Mutating a helical minibinder against a protein tyrosine phosphatase

The starting design is a three-helix minibinder lying across a protein tyrosine phosphatase from Anaeramoeba flamelloides. All structures and outcomes here are computed predictions, untested by experiment.

Target sequence: MTNNKKPIPQEEFRLKLFDLKPTTTVNKSRSRIKWGGPPDKILDGLYLGSFETASSLEELEKVNITHTLNMHHEKAEHPNIITKNLPIWDDPEWDLLSILEECFDFIDKAIKSDGNVLVHCHAGISRSAAVVIGYVMKTQKKNYEDAYSFVKEKRRWAFPNEGFVKQLKTLDK

Starting binder: QPIVLSDEEQDAIIEAILRETDGLSDEEADDLIERRIAELAAQGYRNFGSRVLTRFYDYVKEQQ

The predicted pose of the binder on its target:
Amino acid sequence: MTNNKKPIPQEEFRLKLFDLKPTTTVNKSRSRIKWGGPPDKILDGLYLGSFETASSLEELEKVNITHTLNMHHEKAEHPNIITKNLPIWDDPEWDLLSILEECFDFIDKAIKSDGNVLVHCHAGISRSAAVVIGYVMKTQKKNYEDAYSFVKEKRRWAFPNEGFVKQLKTLDK
Amino acid sequence: QPIVLSDEEQDAIIEAILRETDGLSDEEADDLIERRIAELAAQGYRNFGSRVLTRFYDYVKEQQ
Repeated sequence: MTNNKKPIPQEEFRLKLFDLKPTTTVNKSRSRIKWGGPPDKILDGLYLGSFETASSLEELEKVNITHTLNMHHEKAEHPNIITKNLPIWDDPEWDLLSILEECFDFIDKAIKSDGNVLVHCHAGISRSAAVVIGYVMKTQKKNYEDAYSFVKEKRRWAFPNEGFVKQLKTLDK
Repeated sequence: QPIVLSDEEQDAIIEAILRETDGLSDEEADDLIERRIAELAAQGYRNFGSRVLTRFYDYVKEQQ
């Protein structure tokens, strides 16, 4: 018996992915993912969401968002909402750790002022989720896995890229 | 190494998942989508789940 710890070859993996048999054409009007609704509350004063949510003043007002921290390259600014733009790429090679202190300072200031901060990117999946998980690790004294589970329970679509996960894990002791 | 898939290959995966959601409530569909993404992440190279989920978001938005 051989000890095989290598990943499945890429072509074999593709063949497994395409083993699914469609029964009918895709009904495109049946989209189920809704990312533009209310942002998800992670902690008192801290919310996580998408650019679509950040672009909707109506949605922001429903939860009294006073600050936005934007990790995306497009801007969604509104009167009377304090916005910090720190665009980063959703790329495993991008240096997330280098910007965390600046992100955490902005979040801290918003919460200290009795504000509510939305941290967002494009889809609220990777970049903004990674920042929020890092903040939970710091403020709730959690390792990466516990912080991820905590955030994932509140936003099921939180799913940072592997490079961000690796970087956040270096903050574990 | 992360799996490198073309946009067409990712769309094929997304379309297959969406076909599985036919007839499901919104909550049931979200549960299924989450399970399939988790299974893909566990089966393949790392970062596959995050990349496909992000493309899923874009695919749905493009289809209105």

The binder's opening loop and first helix run along the target from Gln10 to Val26. Its second helix covers target Trp157 and Phe159 and offers acidic side chains to target Arg32 and Arg156. Its third helix reaches target Trp35, His122 and Ile125. Each design is made from, and compared with, the best so far, which I call the template. Mutated positions always belong to the binder.

Our calculations indicate that Val4 to His, Arg19 to Leu and Phe56 to Val disfavor complex formation. The pose shifts, and position 4 loses its backbone hydrogen bonds to target Gln10 and Arg14. Leu19 trades target Pro22 for Thr25 and Val26, while the small Val56 leaves target Ile33 and only grazes Trp35.

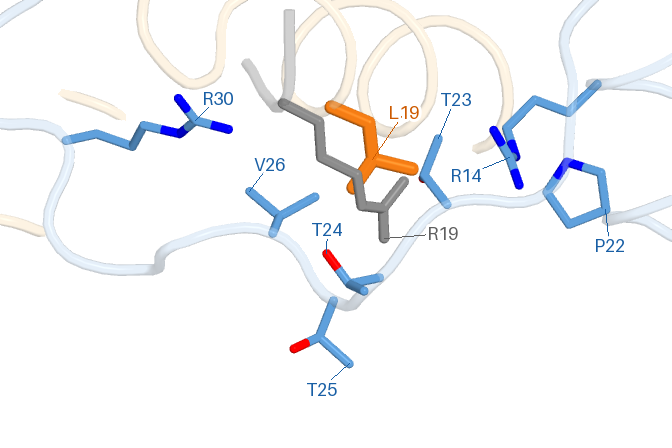
Arg19 to Leu near target Pro22, Thr25 and Val26, with the old side chain gray, the new one orange and target residues blue. Dashes in these pictures mark polar contacts in a single prediction; the description keeps to bonds found in a majority of the models.

Following Glu15 to Val, Ile33 to Val and Ile37 to Leu, predicted binding is much weaker. The original side chains rest on target Val26, Trp157 and Phe159, respectively. Trimming or reshaping the isoleucines may spoil their fit against those rings, but the variant has no reliable placement to inspect.

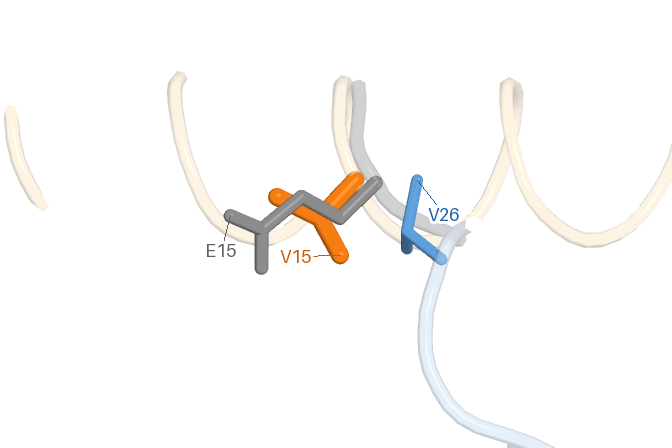
Glu15 to Val beside target Val26, overlaid on the template's pose.

With Arg46 to Tyr, Phe48 to Trp and Leu53 to Ser, the modelled interface binds far worse, and no convincing complex forms. Arg46 had met target Glu162, and Phe48 target Phe13. Leu53 had nestled among target Trp35, Ile125, Trp157 and Phe159, a greasy site that a small polar serine seems ill suited to fill.

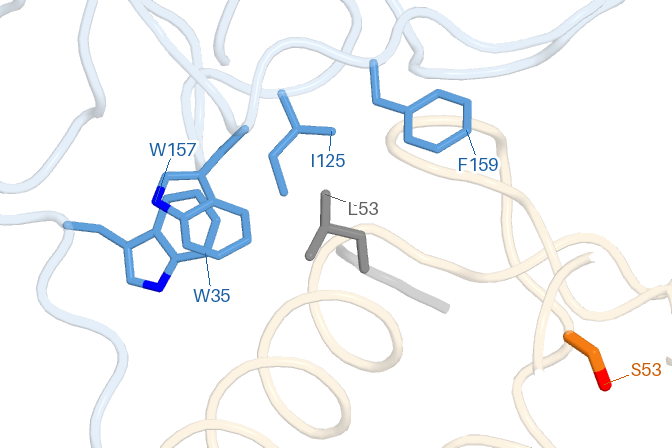
Leu53 to Ser among target Trp35, Ile125, Trp157 and Phe159, overlaid on the template's pose.

Ser50 to Thr with Leu53 to Ala is calculated to disfavor the complex, leaving its geometry uncertain. Threonine retains the hydroxyl that Ser50 uses to bond to the backbone of target Phe159. Alanine removes most of leucine's nonpolar surface, so I suspect position 53.

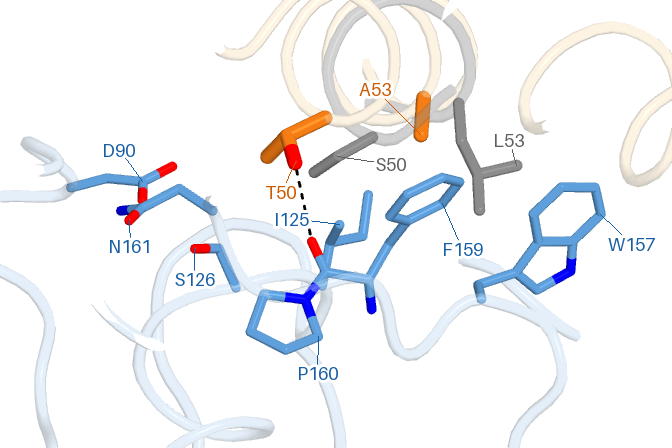
Ser50 to Thr and Leu53 to Ala near target Ile125, Trp157, Phe159 and Asn161.

After Ile13 to Leu, Asp22 to Glu, Phe48 to Ser and Tyr57 to Lys, the binder is expected to bind much more weakly. It finds no dependable pose. Ile13 had touched target Leu17, while Asp22 had no steady partner. Removing the rings that met target Phe13, at position 48, and target Trp35, His122 and Ala123, at 57, is plausibly the greater cost.

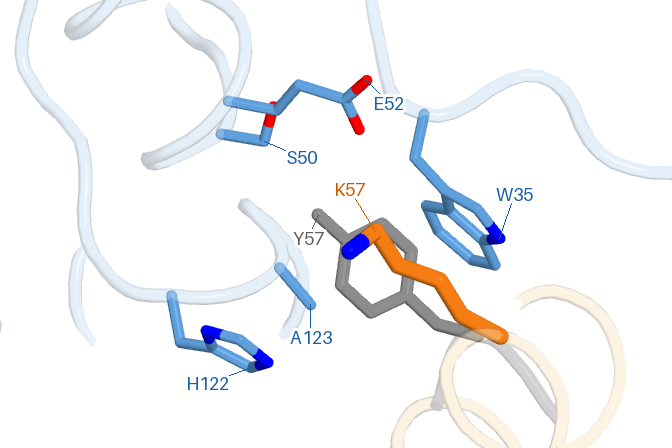
Tyr57 to Lys near target Trp35, His122 and Ala123.

For Ser50 to Thr with Tyr57 to Phe, the predicted interface binds better, and this becomes the template. Thr50 preserves the hydrogen bond to the backbone of target Phe159. Phe57 keeps target Trp35 and Ala123, gives up His122, and adds Ile33, Ile125 and Trp157. Shedding the hydroxyl probably lets the ring settle into more nonpolar surroundings, though the two mutations share the result.

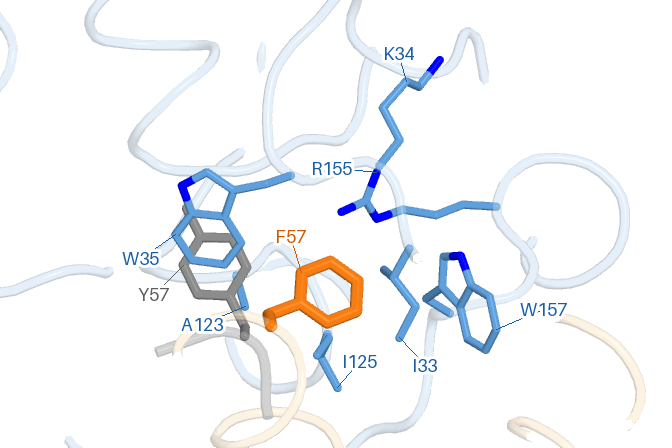
Tyr57 to Phe among target Ile33, Trp35, Ala123, Ile125 and Trp157.

The calculations suggest that Thr54 to Gln and Lys61 to Ile disfavor binding. The longer Gln54 hydrogen bonds to target Asp90 and rests on Ile125, where threonine made only glancing contacts. Ile61 stays against target Trp35 but cannot keep lysine's salt bridge to Glu52. That loss, or the looser packing of binder Thr50 on target Phe159, may outweigh the new bond.

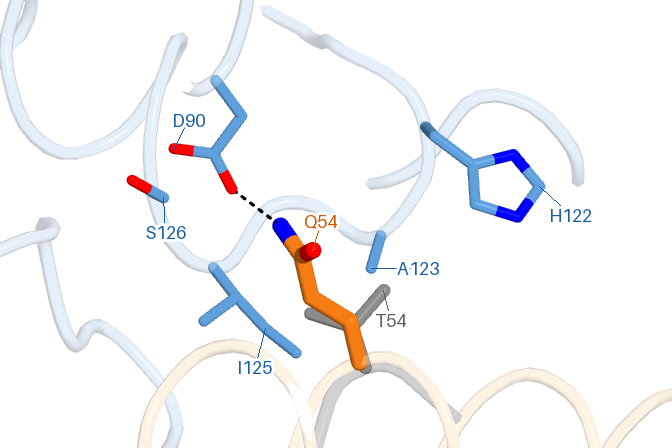
Thr54 to Gln near target Asp90, His122 and Ile125.

Following Glu9 to Gln and Phe57 to Tyr, modelled binding is weaker. Neutralizing position 9 removes a salt bridge to target Arg14, and the pose shifts. Tyr57 returns to target His122 and loses Ile33, Ile125 and Trp157, which fits a preference for phenylalanine without isolating it.

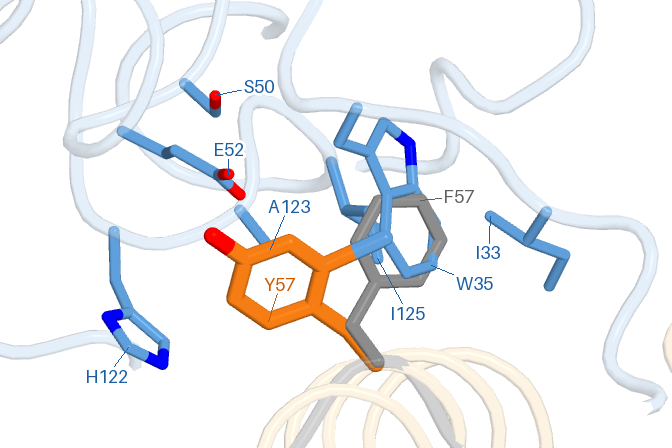
Phe57 to Tyr near target Ile33, Trp35, His122 and Ile125.

The Glu15 to Thr and Gln63 to Asp variant has an interface predicted to bind worse. Thr15 still touches target Val26, and Asp63 turns a hydrogen bond with target Lys28 into a salt bridge. Neither explains the decline, although elsewhere binder Lys61 loses its bridge to target Glu52 and the opening loop loosens.

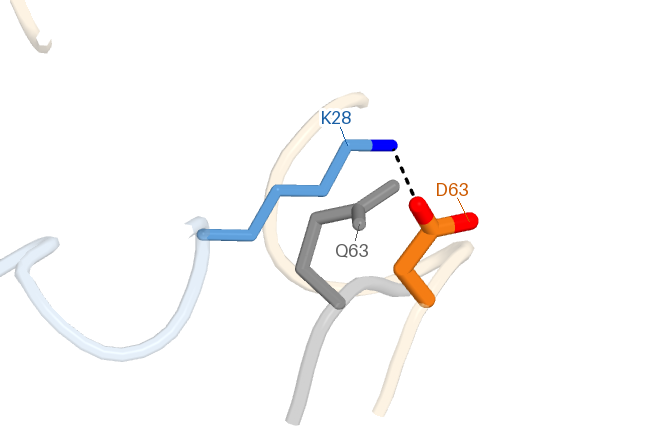
Gln63 to Asp beside target Lys28.

By our calculations, Pro2 to Thr, Ile3 to Trp, Glu9 to Tyr and Asp58 to Tyr disfavor the complex. Tyr58 keeps the hydrogen bond to target His122, so the cost seems to lie near the binder's amino terminus. Thr2 has no steady partner, Trp3 loses isoleucine's contact with target Phe13, and Tyr9 exchanges the bridge to target Arg14 for a brush with Phe13.

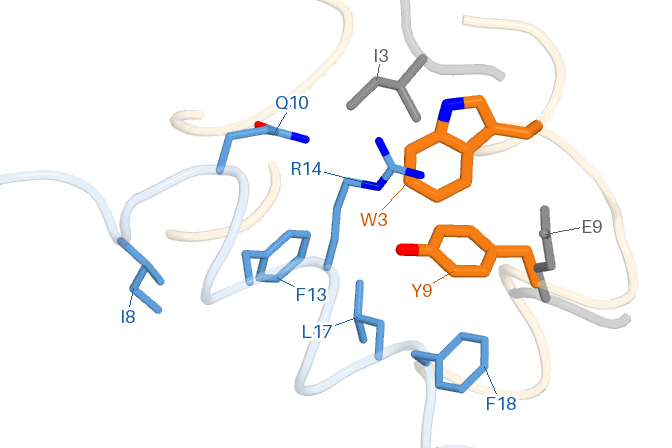
Glu9 to Tyr and Ile3 to Trp near target Gln10, Phe13 and Arg14.

Following Arg19 to Glu, Ile37 to Val, Gln43 to Leu and Leu53 to Asn, expected binding is far weaker, with no trustworthy pose. Arg19 had touched target Thr23, Ile37 had covered Phe159, and Gln43 had skimmed Phe13. Asparagine is close to leucine in size, but its amide is probably a poor match for target Ile125, Trp157 and Phe159.

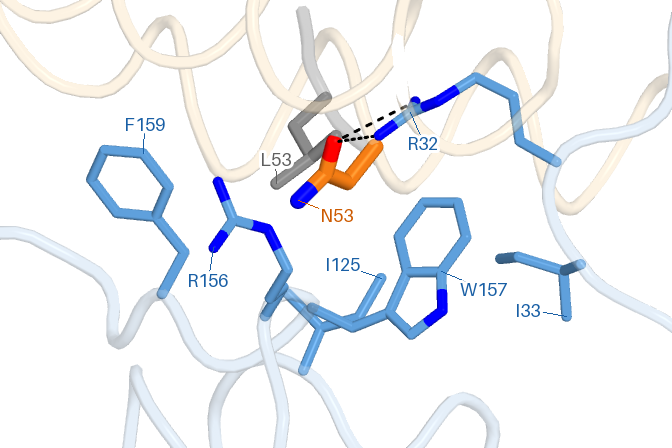
Leu53 to Asn near target Ile125, Trp157 and Phe159.

With Ala12 to Val, Ile13 to Leu, Ile33 to Val and Phe57 to Leu, the computed interface binds much worse. In a shifted pose, Val12 meets target Gln10 and Leu13 moves from target Leu17 to Phe13. Val33 and Leu57 both lose target Trp157, and Leu57 also leaves target Ile33 and Ile125. These smaller side chains apparently underfill the hydrophobic patch.

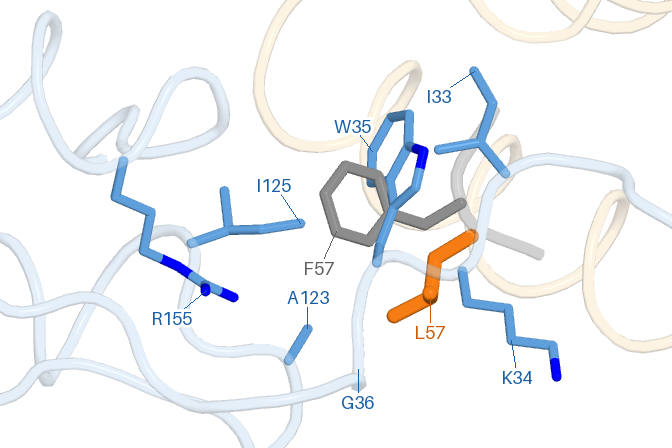
Phe57 to Leu near target Ile33, Trp35, Ala123 and Ile125.

Our calculations indicate that Leu24 to Val, Ile37 to Lys and Ala41 to Ser strongly disfavor complex formation. No credible arrangement emerges. Leu24 had bonded to target Arg30 through its backbone, which valine could also do. Positions 37 and 41 both lay on target Phe159, and burying a lysine charge there may be costly.

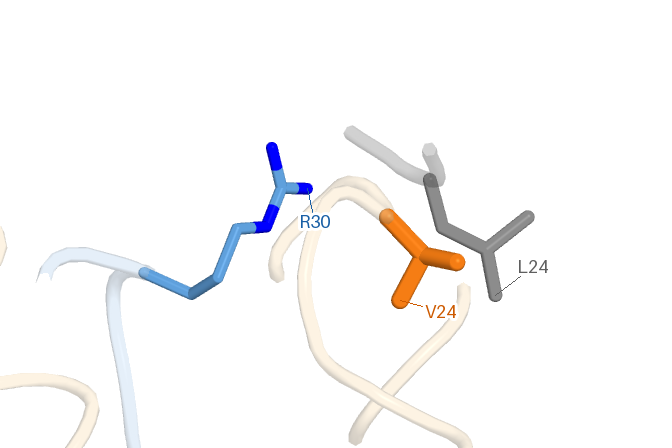
Leu24 to Val beside target Arg30, overlaid on the template's pose.

After Asp31 to Trp, Ile33 to Val and Thr54 to Ile, predicted binding is much weaker and the placement is unresolved. Tryptophan cannot reproduce aspartate's salt bridge to target Arg156, and valine again shortens the side chain facing target Trp157. Ile54 puts a nonpolar group where threonine skimmed target His122, Ala123 and Ile125. Any of these could contribute.

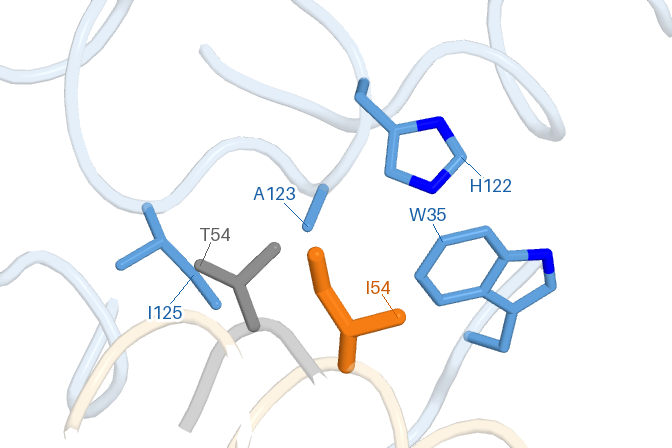
Thr54 to Ile near target His122, Ala123 and Ile125, overlaid on the template's pose.

For Gln1 to Arg with Phe57 to Ile, the modelled interface binds far worse. Position 1 has no steady partner before or after, which points toward 57. Isoleucine keeps target Ile33, Trp35 and Ala123 but misses Ile125 and Trp157. As with leucine, an aliphatic side chain seems unable to replace the broad, flat ring.

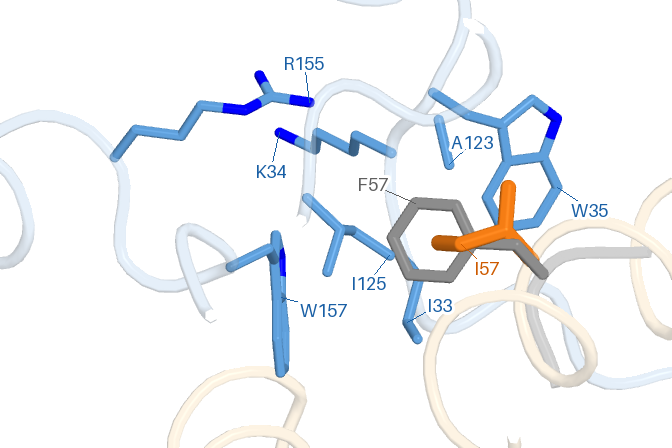
Phe57 to Ile near target Ile33, Trp35, Ile125 and Trp157.

Ile37 to Val, Ala41 to Asp and Thr54 to Gln are calculated to favor the complex strongly, and this design becomes the template. Val37 and Asp41 both stay on target Phe159, while Gln54 again reaches target Asp90 and Ile125. The pose shifts, bringing binder Arg36 onto target Phe18 and breaking the bridge from binder Glu9 to target Arg14. Val37 and Gln54 each appeared in a weaker design, so the combination or the new seating probably matters.

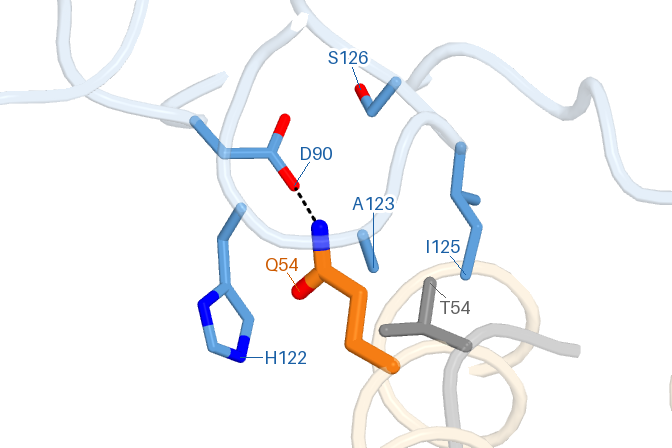
Thr54 to Gln near target Asp90, Ala123 and Ile125.

Following Ile3 to Pro, Asp11 to Glu, Asp31 to Asn and Lys61 to Ile, the binder is predicted to bind more strongly, and all four are carried forward. Pro3 lets go of target Ile8 and Phe13, and position 11 remains without a steady partner. Asn31 holds target Arg156 by a hydrogen bond instead of a salt bridge. Ile61 lies on target Arg32, whereas the lysine touched Trp35 and had already lost Glu52. The gain may come from another shift in pose, which puts binder Ile13 on target Phe18 and binder Phe56 on target Trp35.

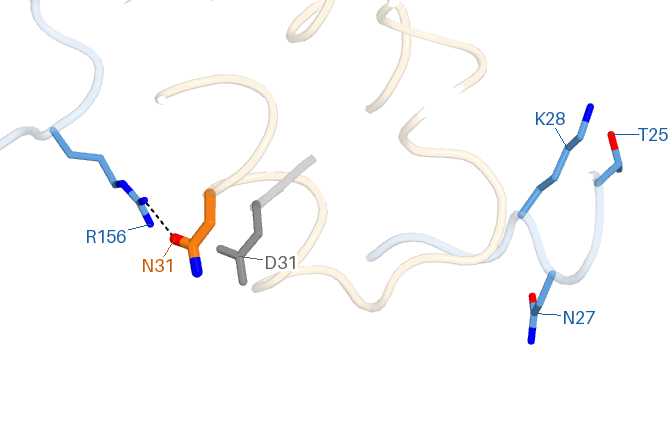
Asp31 to Asn near target Asn27, Lys28 and Arg156.

That design is the best overall, with a confidently modelled interface and predicted binding far better than the start.

Final binder: QPPVLSDEEQEAIIEAILRETDGLSDEEADNLIERRVAELDAQGYRNFGTRVLQRFFDYVIEQQ

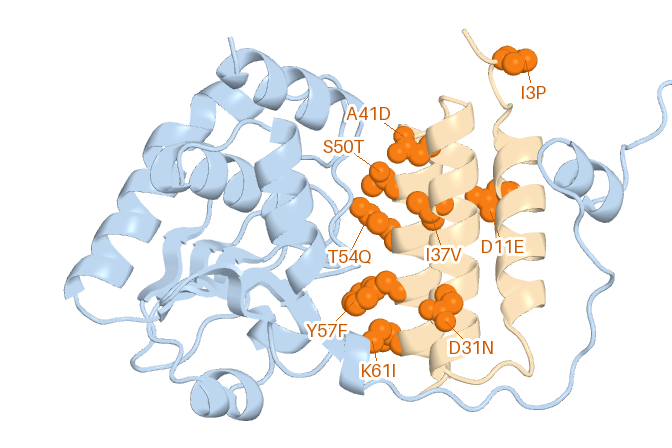
The final complex, with the target pale blue, the binder pale orange and side chains that differ from the start as orange spheres.

The predictions favor a binder that covers the hydrophobic surface formed by target Trp35, Ile125, Trp157 and Phe159. On the binder, that means leucine at 53, phenylalanine at 57 and a branched nonpolar residue such as valine at 37, with Phe56 also against target Trp35. Around these, they favor well-placed polar groups: binder Thr50 to the backbone of target Phe159, Gln54 to target Asp90, Asp58 to target His122, Asp30 to target Lys34, and Asn31 and Glu34 to target Arg156. The opening loop's contacts appear dispensable in the final pose.

The changes to avoid are small or polar residues at 53, aliphatic or charged residues at 57, lysine at 37 and valine at 33. Each occurred only alongside other mutations, so these warnings are inferences, firmest at 53 and 57, where several different replacements all accompanied weaker predicted binding.